# Substitutions in a minibinder against an RloB-like protein

The target is an RloB-like protein from Polynucleobacter, possibly a single domain of it.

Target sequence: MIKRIRYQRKTLLVMGEGDCEEAFLRHLRNIYCSDNEGVSVTIRNAQGGSPISIVTQVIRFTRLNNYDKKIVLLDTDLAWPAELKKTAKDHGILMLGSKPCLEGLLLSMLKMPASTSSKDCKRTLQSHTNADMTEWRHYESCFSREVVEKARVFLVELDKLLTHFEGR

Starting binder sequence: SAERLFRLGMRRLAEKGIPLPASLEGLLRYRAREAERADPAESARIEAMMRRVFRILLPDDPKFFALLDRFDQ

All structures and rankings here are computed predictions of the interface, and none comes from an experiment.

## The leucines of the binder's helices

The first step, L24V in helix 2, ranks lower than the starting design. The binder's L24 only grazes target T56, I59 and T87, yet with valine the complex cannot be modelled with confidence. Valine is shorter and its branched β-carbon suits a helix less well, so either reach or local structure may suffer.

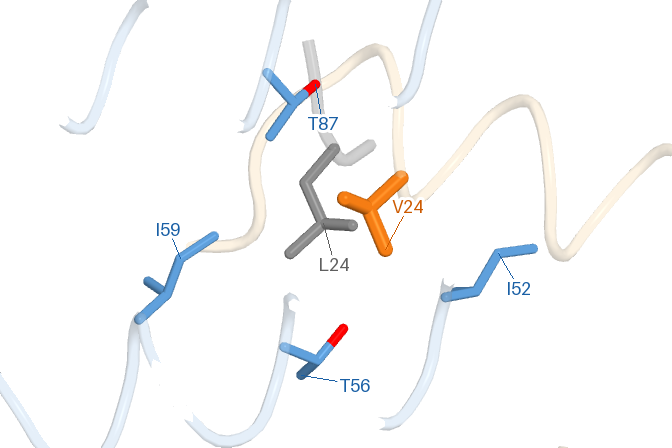
L24V near target I52, T56, I59 and T87, with the old side chain in gray, the new one in orange and target residues in blue. Dashes in these pictures mark polar contacts in a single prediction; the text goes by what most predictions agree on, which may be fewer bonds.

L27K, one turn further along helix 2, ranks below the start. The leucine rests against target I52, E83 and L84, whereas the lysine variant has no reliable placement on the target. Although E83 offers an opposite charge, putting a charged group beside I52 and L84 probably costs more than it returns.

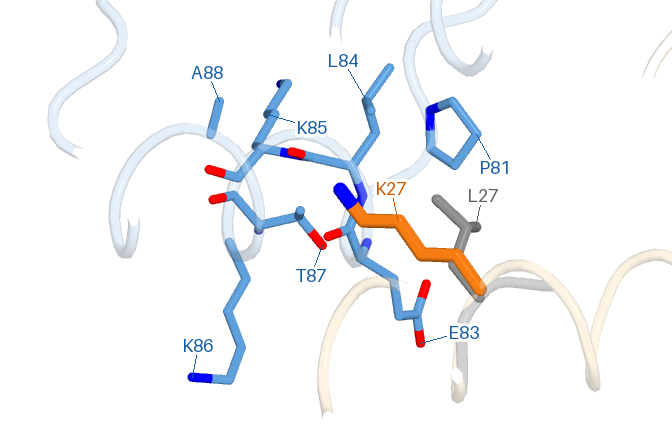
L27K laid onto the earlier design's pose, with target P81, E83, L84 and T87 among the residues drawn.

With L27F, the design ranks lower as well. Phenylalanine keeps the position nonpolar, but the way the binder sits on the target becomes uncertain. Taken with the lysine result, this suggests that the patch around target I52 and L84 favors leucine's size and shape as well as its hydrophobicity.

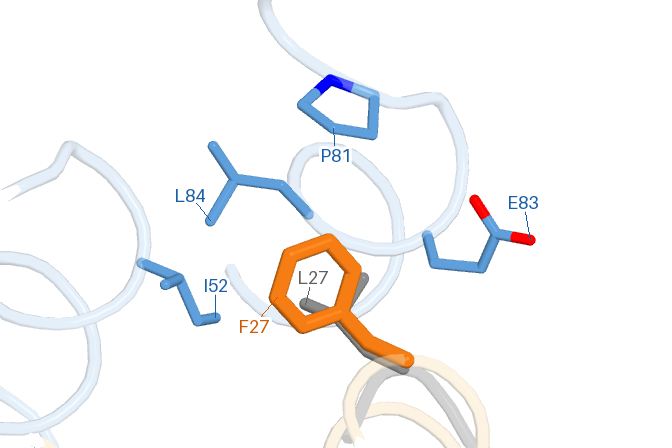
L27F beside target I52, P81, E83 and L84.

In helix 3, L57F ranks lower than the start. The binder's L57 lies against target T56, and replacing it leaves no dependable model of the complex. A rigid ring may be hard to accommodate where the branched aliphatic side chain fits.

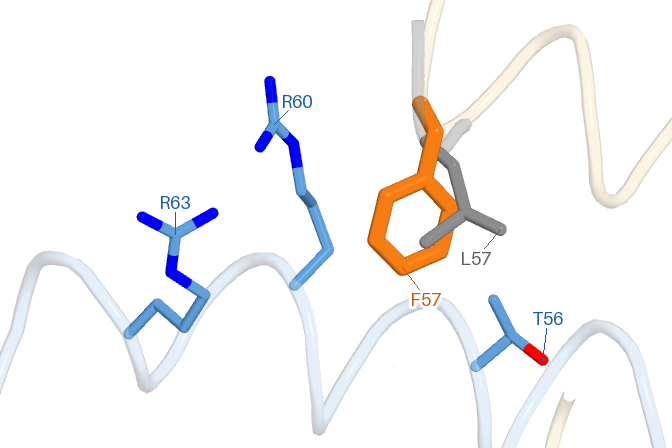
L57F with target T56, R60 and R63.

L13N, in helix 1, gives a lower rank, so the starting design remains the best design so far. L13 has no consistent contact with the target, and the contacts therefore do not explain why the asparagine variant cannot be placed reliably. The leucine may support the binder's own fold.

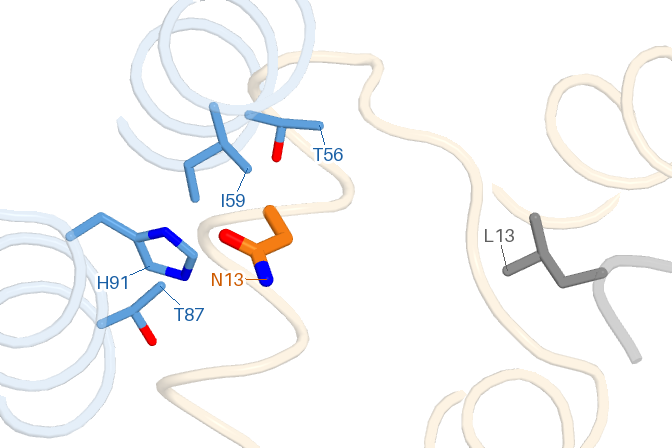
L13N laid onto the earlier design's pose, with target T56, I59, T87 and H91.

## Around target S50 and T56

M49D in helix 3 ranks higher and is carried forward. The methionine leans on target I52, while the aspartate instead forms a hydrogen bond with S50, in a neighboring target loop. A short hydrogen-bond acceptor appears to suit this spot better than a long, flexible nonpolar chain.

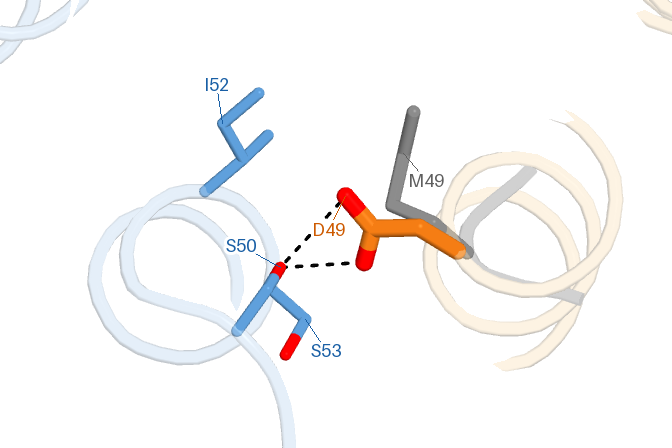
M49D next to target S50, I52 and S53.

On the design carrying D49, L24F ranks lower and is dropped. The leucine lightly brushes target T56 and T87, and phenylalanine makes fuller contact with both, so the contacts alone do not explain the decline. With both valine and phenylalanine ranking below leucine, position 24 seems to depend on a particular fit.

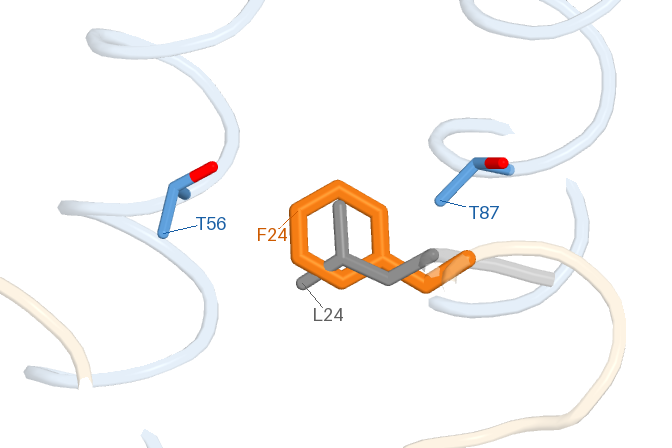
L24F with target T56 and T87.

## Around target H91 and R60

P21S, in the loop before helix 2, ranks far higher and joins D49 in the best design so far. Proline rests against target H91, whereas serine forms a hydrogen bond with it. Helix 2 also gains contacts: binder S23 now lies against target D90, and binder L24 and L27 against target T87. The large gain plausibly reflects both the new bond and a less constrained loop that lets the helix settle closer.

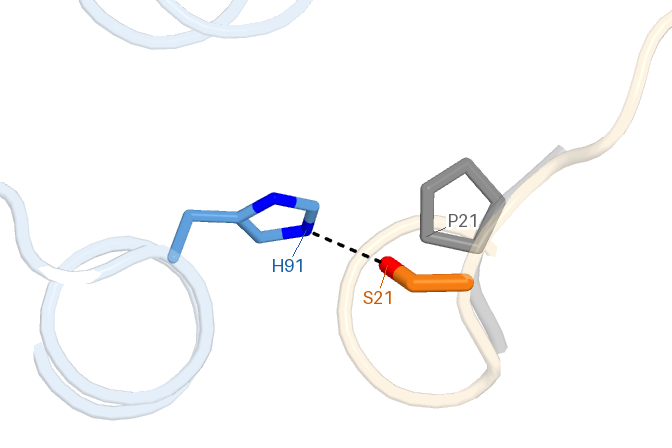
P21S beside target H91.

The next step, P59D in the loop after helix 3, ranks lower and is not kept. The binder's proline has only a glancing contact with target R60, while aspartate forms a salt bridge with it. That new contact does not account for the result. An exposed ion pair may be worth less here than the backbone rigidity that proline provides.

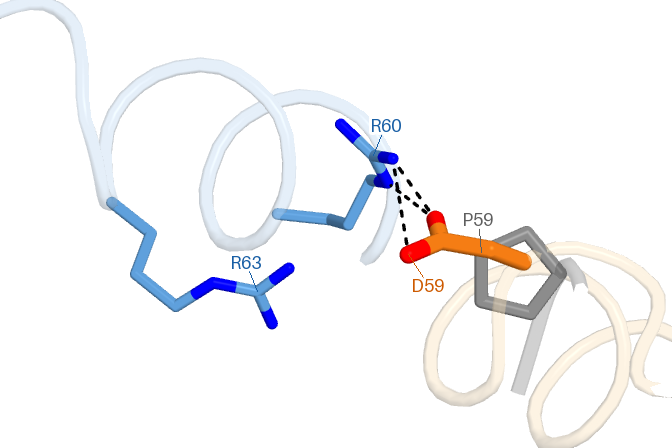
P59D near target R60 and R63.

L57Y ranks far below the best design so far. Tyrosine keeps the leucine's contact with target T56 and reaches R60 as well. Elsewhere, however, binder L24 loses contact with target T87, and binder R52 loses the hydrogen bonds it makes in this design to the backbone of target Q47 and G48. Both aromatic residues tried at position 57 rank lower, which suggests that a ring here disturbs how the binder is seated.

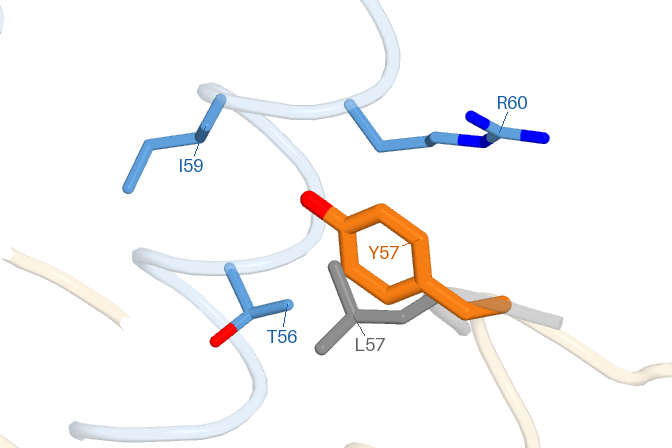
L57Y with target T56, I59 and R60.

## Near target D90 and R63

S23A in helix 2 sends the design far lower in rank. The serine lies against target T87 and D90, with a backbone hydrogen bond to T87 and a further hydrogen bond to D90. Alanine preserves the packing and the backbone bond but has no hydroxyl to offer D90, and binder L27 also loses its contact with T87. The hydroxyl probably helps hold this end of the helix in place.

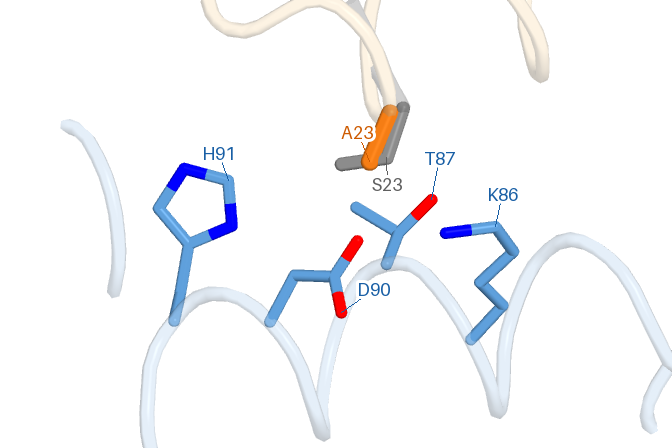
S23A facing target K86, T87, D90 and H91.

S23V also ranks far lower, and the serine stays. The valine variant yields no trustworthy arrangement of the two proteins. Like alanine, valine cannot donate a side-chain hydrogen bond to target D90, and its extra bulk may crowd a position that closely approaches T87.

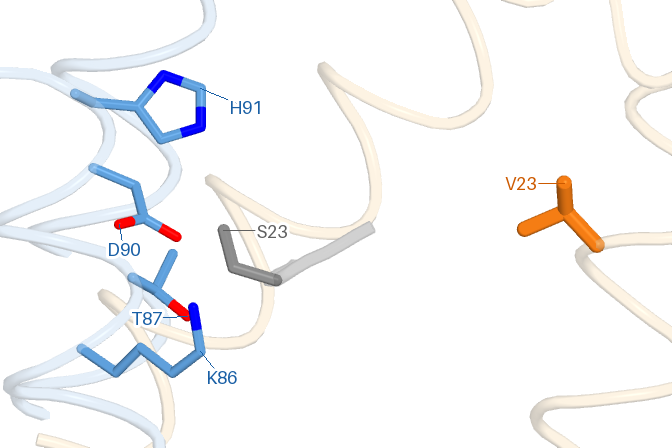
S23V laid onto the earlier design's pose, with target K86, T87, D90 and H91.

P19R leaves the rank essentially unchanged and is not adopted. At this binder loop position, proline and arginine both make only marginal contact with target R63. Even a positive charge near the target's arginine has little effect, consistent with a site at the fringe of the interface.

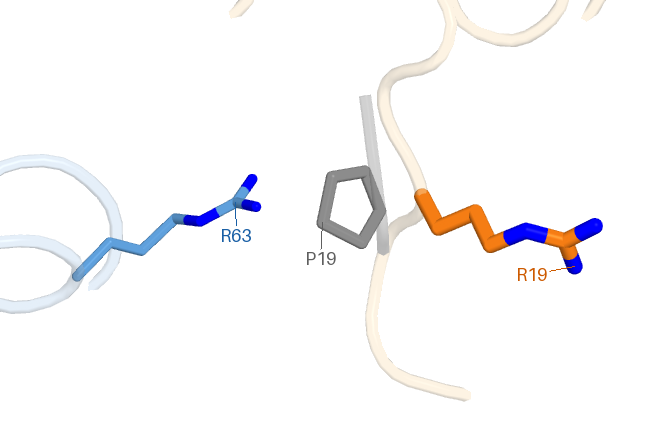
P19R near target R63.

## Around target E83 and I52

Y30W in helix 2 ranks higher and is retained alongside S21 and D49. Tyrosine sits against target P81 and E83, and tryptophan keeps both contacts while adding a hydrogen bond to E83. The indole seems well suited to this mixed surface, since it offers a broad face to the proline and an NH donor to the glutamate.

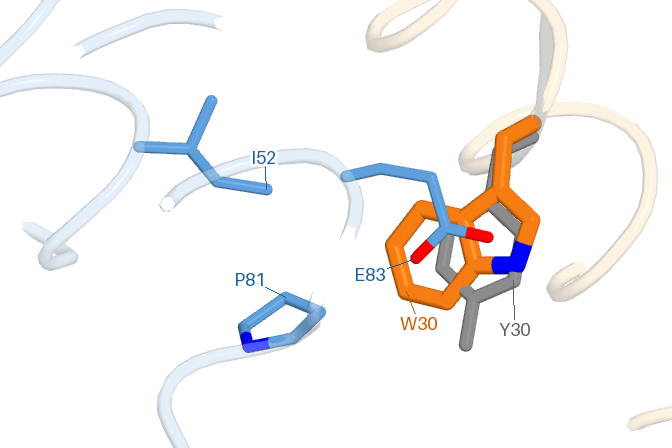
Y30W with target I52, P81 and E83.

The combination L20V/R31Q/R51K ranks higher, and all three substitutions pass into the best design so far. Binder positions 20, in the loop, and 51, in helix 3, make no sustained contact with the target before or after. At position 31 in helix 2, glutamine lies against target I52 just as arginine does. A neutral residue may be a better neighbor for isoleucine, but the contacts show no clear cause, and no single substitution can be credited.

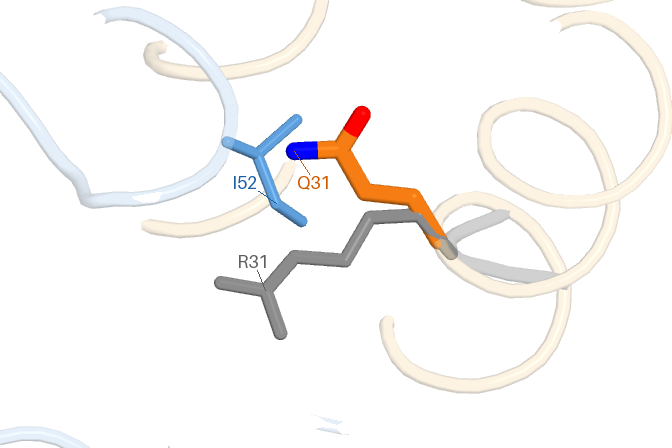
R31Q beside target I52.

## Helix 2 and the loop before it

S23D/L24S/L27M ranks far lower and is discarded. Beforehand, binder S23 contacts target K86, T87 and D90, hydrogen-bonding to T87 and D90. Binder L24 meets target I59 and T87, and L27 covers I52, E83, L84 and T87. After the substitutions, the binder's position cannot be predicted with confidence. Aspartate could repel D90, serine removes nonpolar surface, and methionine changes the shape presented to I52 and L84, but these possible effects cannot be separated.

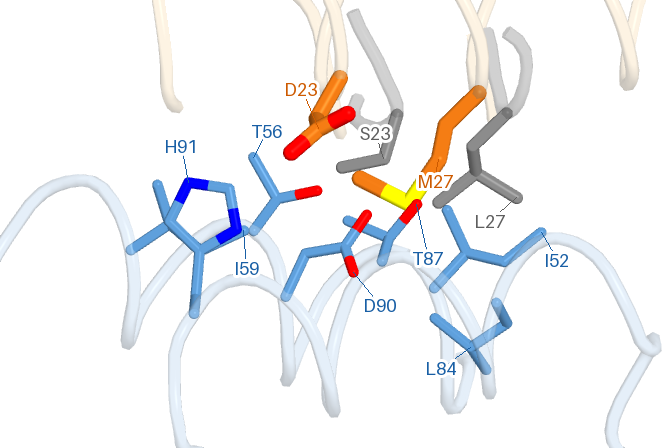
L27M and S23D with target I52, T56, I59, L84, T87, D90 and H91.

I18V, in the loop before helix 2, ranks about level with the best design so far and is not carried forward. Isoleucine and valine both just skim target R63. Binder L24 loses its contact with target I59, apparently at little cost, and the slightly smaller side chain offers no evident advantage.

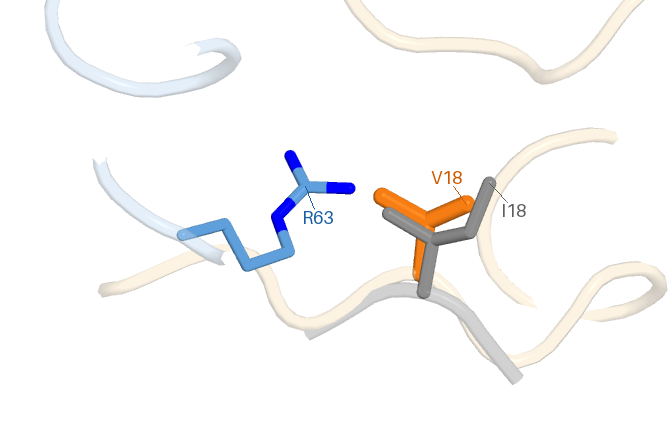
I18V near target R63.

## The resulting design

The best design overall carries L20V/P21S/Y30W/R31Q/M49D/R51K. It ranks far higher than the start, and its interface is predicted with confidence.

Final binder sequence: SAERLFRLGMRRLAEKGIPVSASLEGLLRWQAREAERADPAESARIEADMKRVFRILLPDDPKFFALLDRFDQ

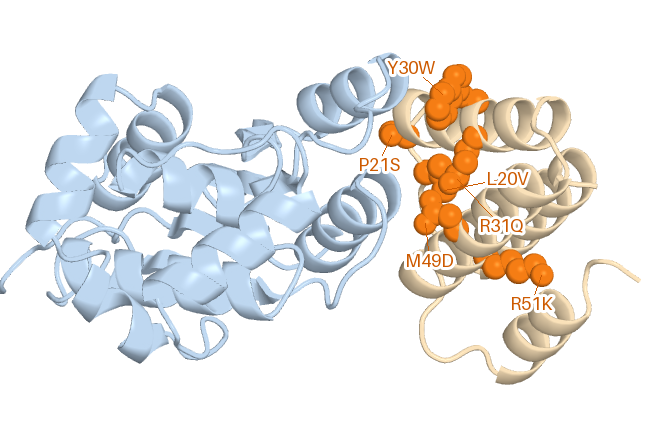
The whole final complex, with the target in pale blue, the binder in pale orange and the side chains that differ from the start as orange spheres.

## What the target wants from a binder

The predictions favor an aliphatic center formed by binder helices 2 and 3. Binder L27 covers target I52, E83, L84 and T87, L24 meets I59 and T87, and L57 rests on T56. Leucine outranks every alternative tried at these positions. Binder V53 and I56 extend the contact over target S53 and T56, with I56 also reaching Q57 and R60, although neither is varied here.

Around that center, the predictions favor well-placed hydrogen bonds. Small polar side chains suit binder position 21 (serine to target H91), position 23 (serine to D90) and position 49 (aspartate to S50). Position 30 accepts a large aromatic donor, tryptophan, against target P81 and E83. Binder R52, also untested, bonds to the backbone of target Q47 and G48. Q31 lies against target I52, but its individual contribution is unresolved.

The models disfavor aromatic rings at binder positions 24, 27 and 57, valine at 24, lysine at 27, loss of the hydroxyl at 23, and asparagine in place of L13. The substitutions at 18 and 19 make little difference. Added contacts are not enough by themselves: F24, Y57 and the D59 salt bridge each add to the local interface and still rank lower.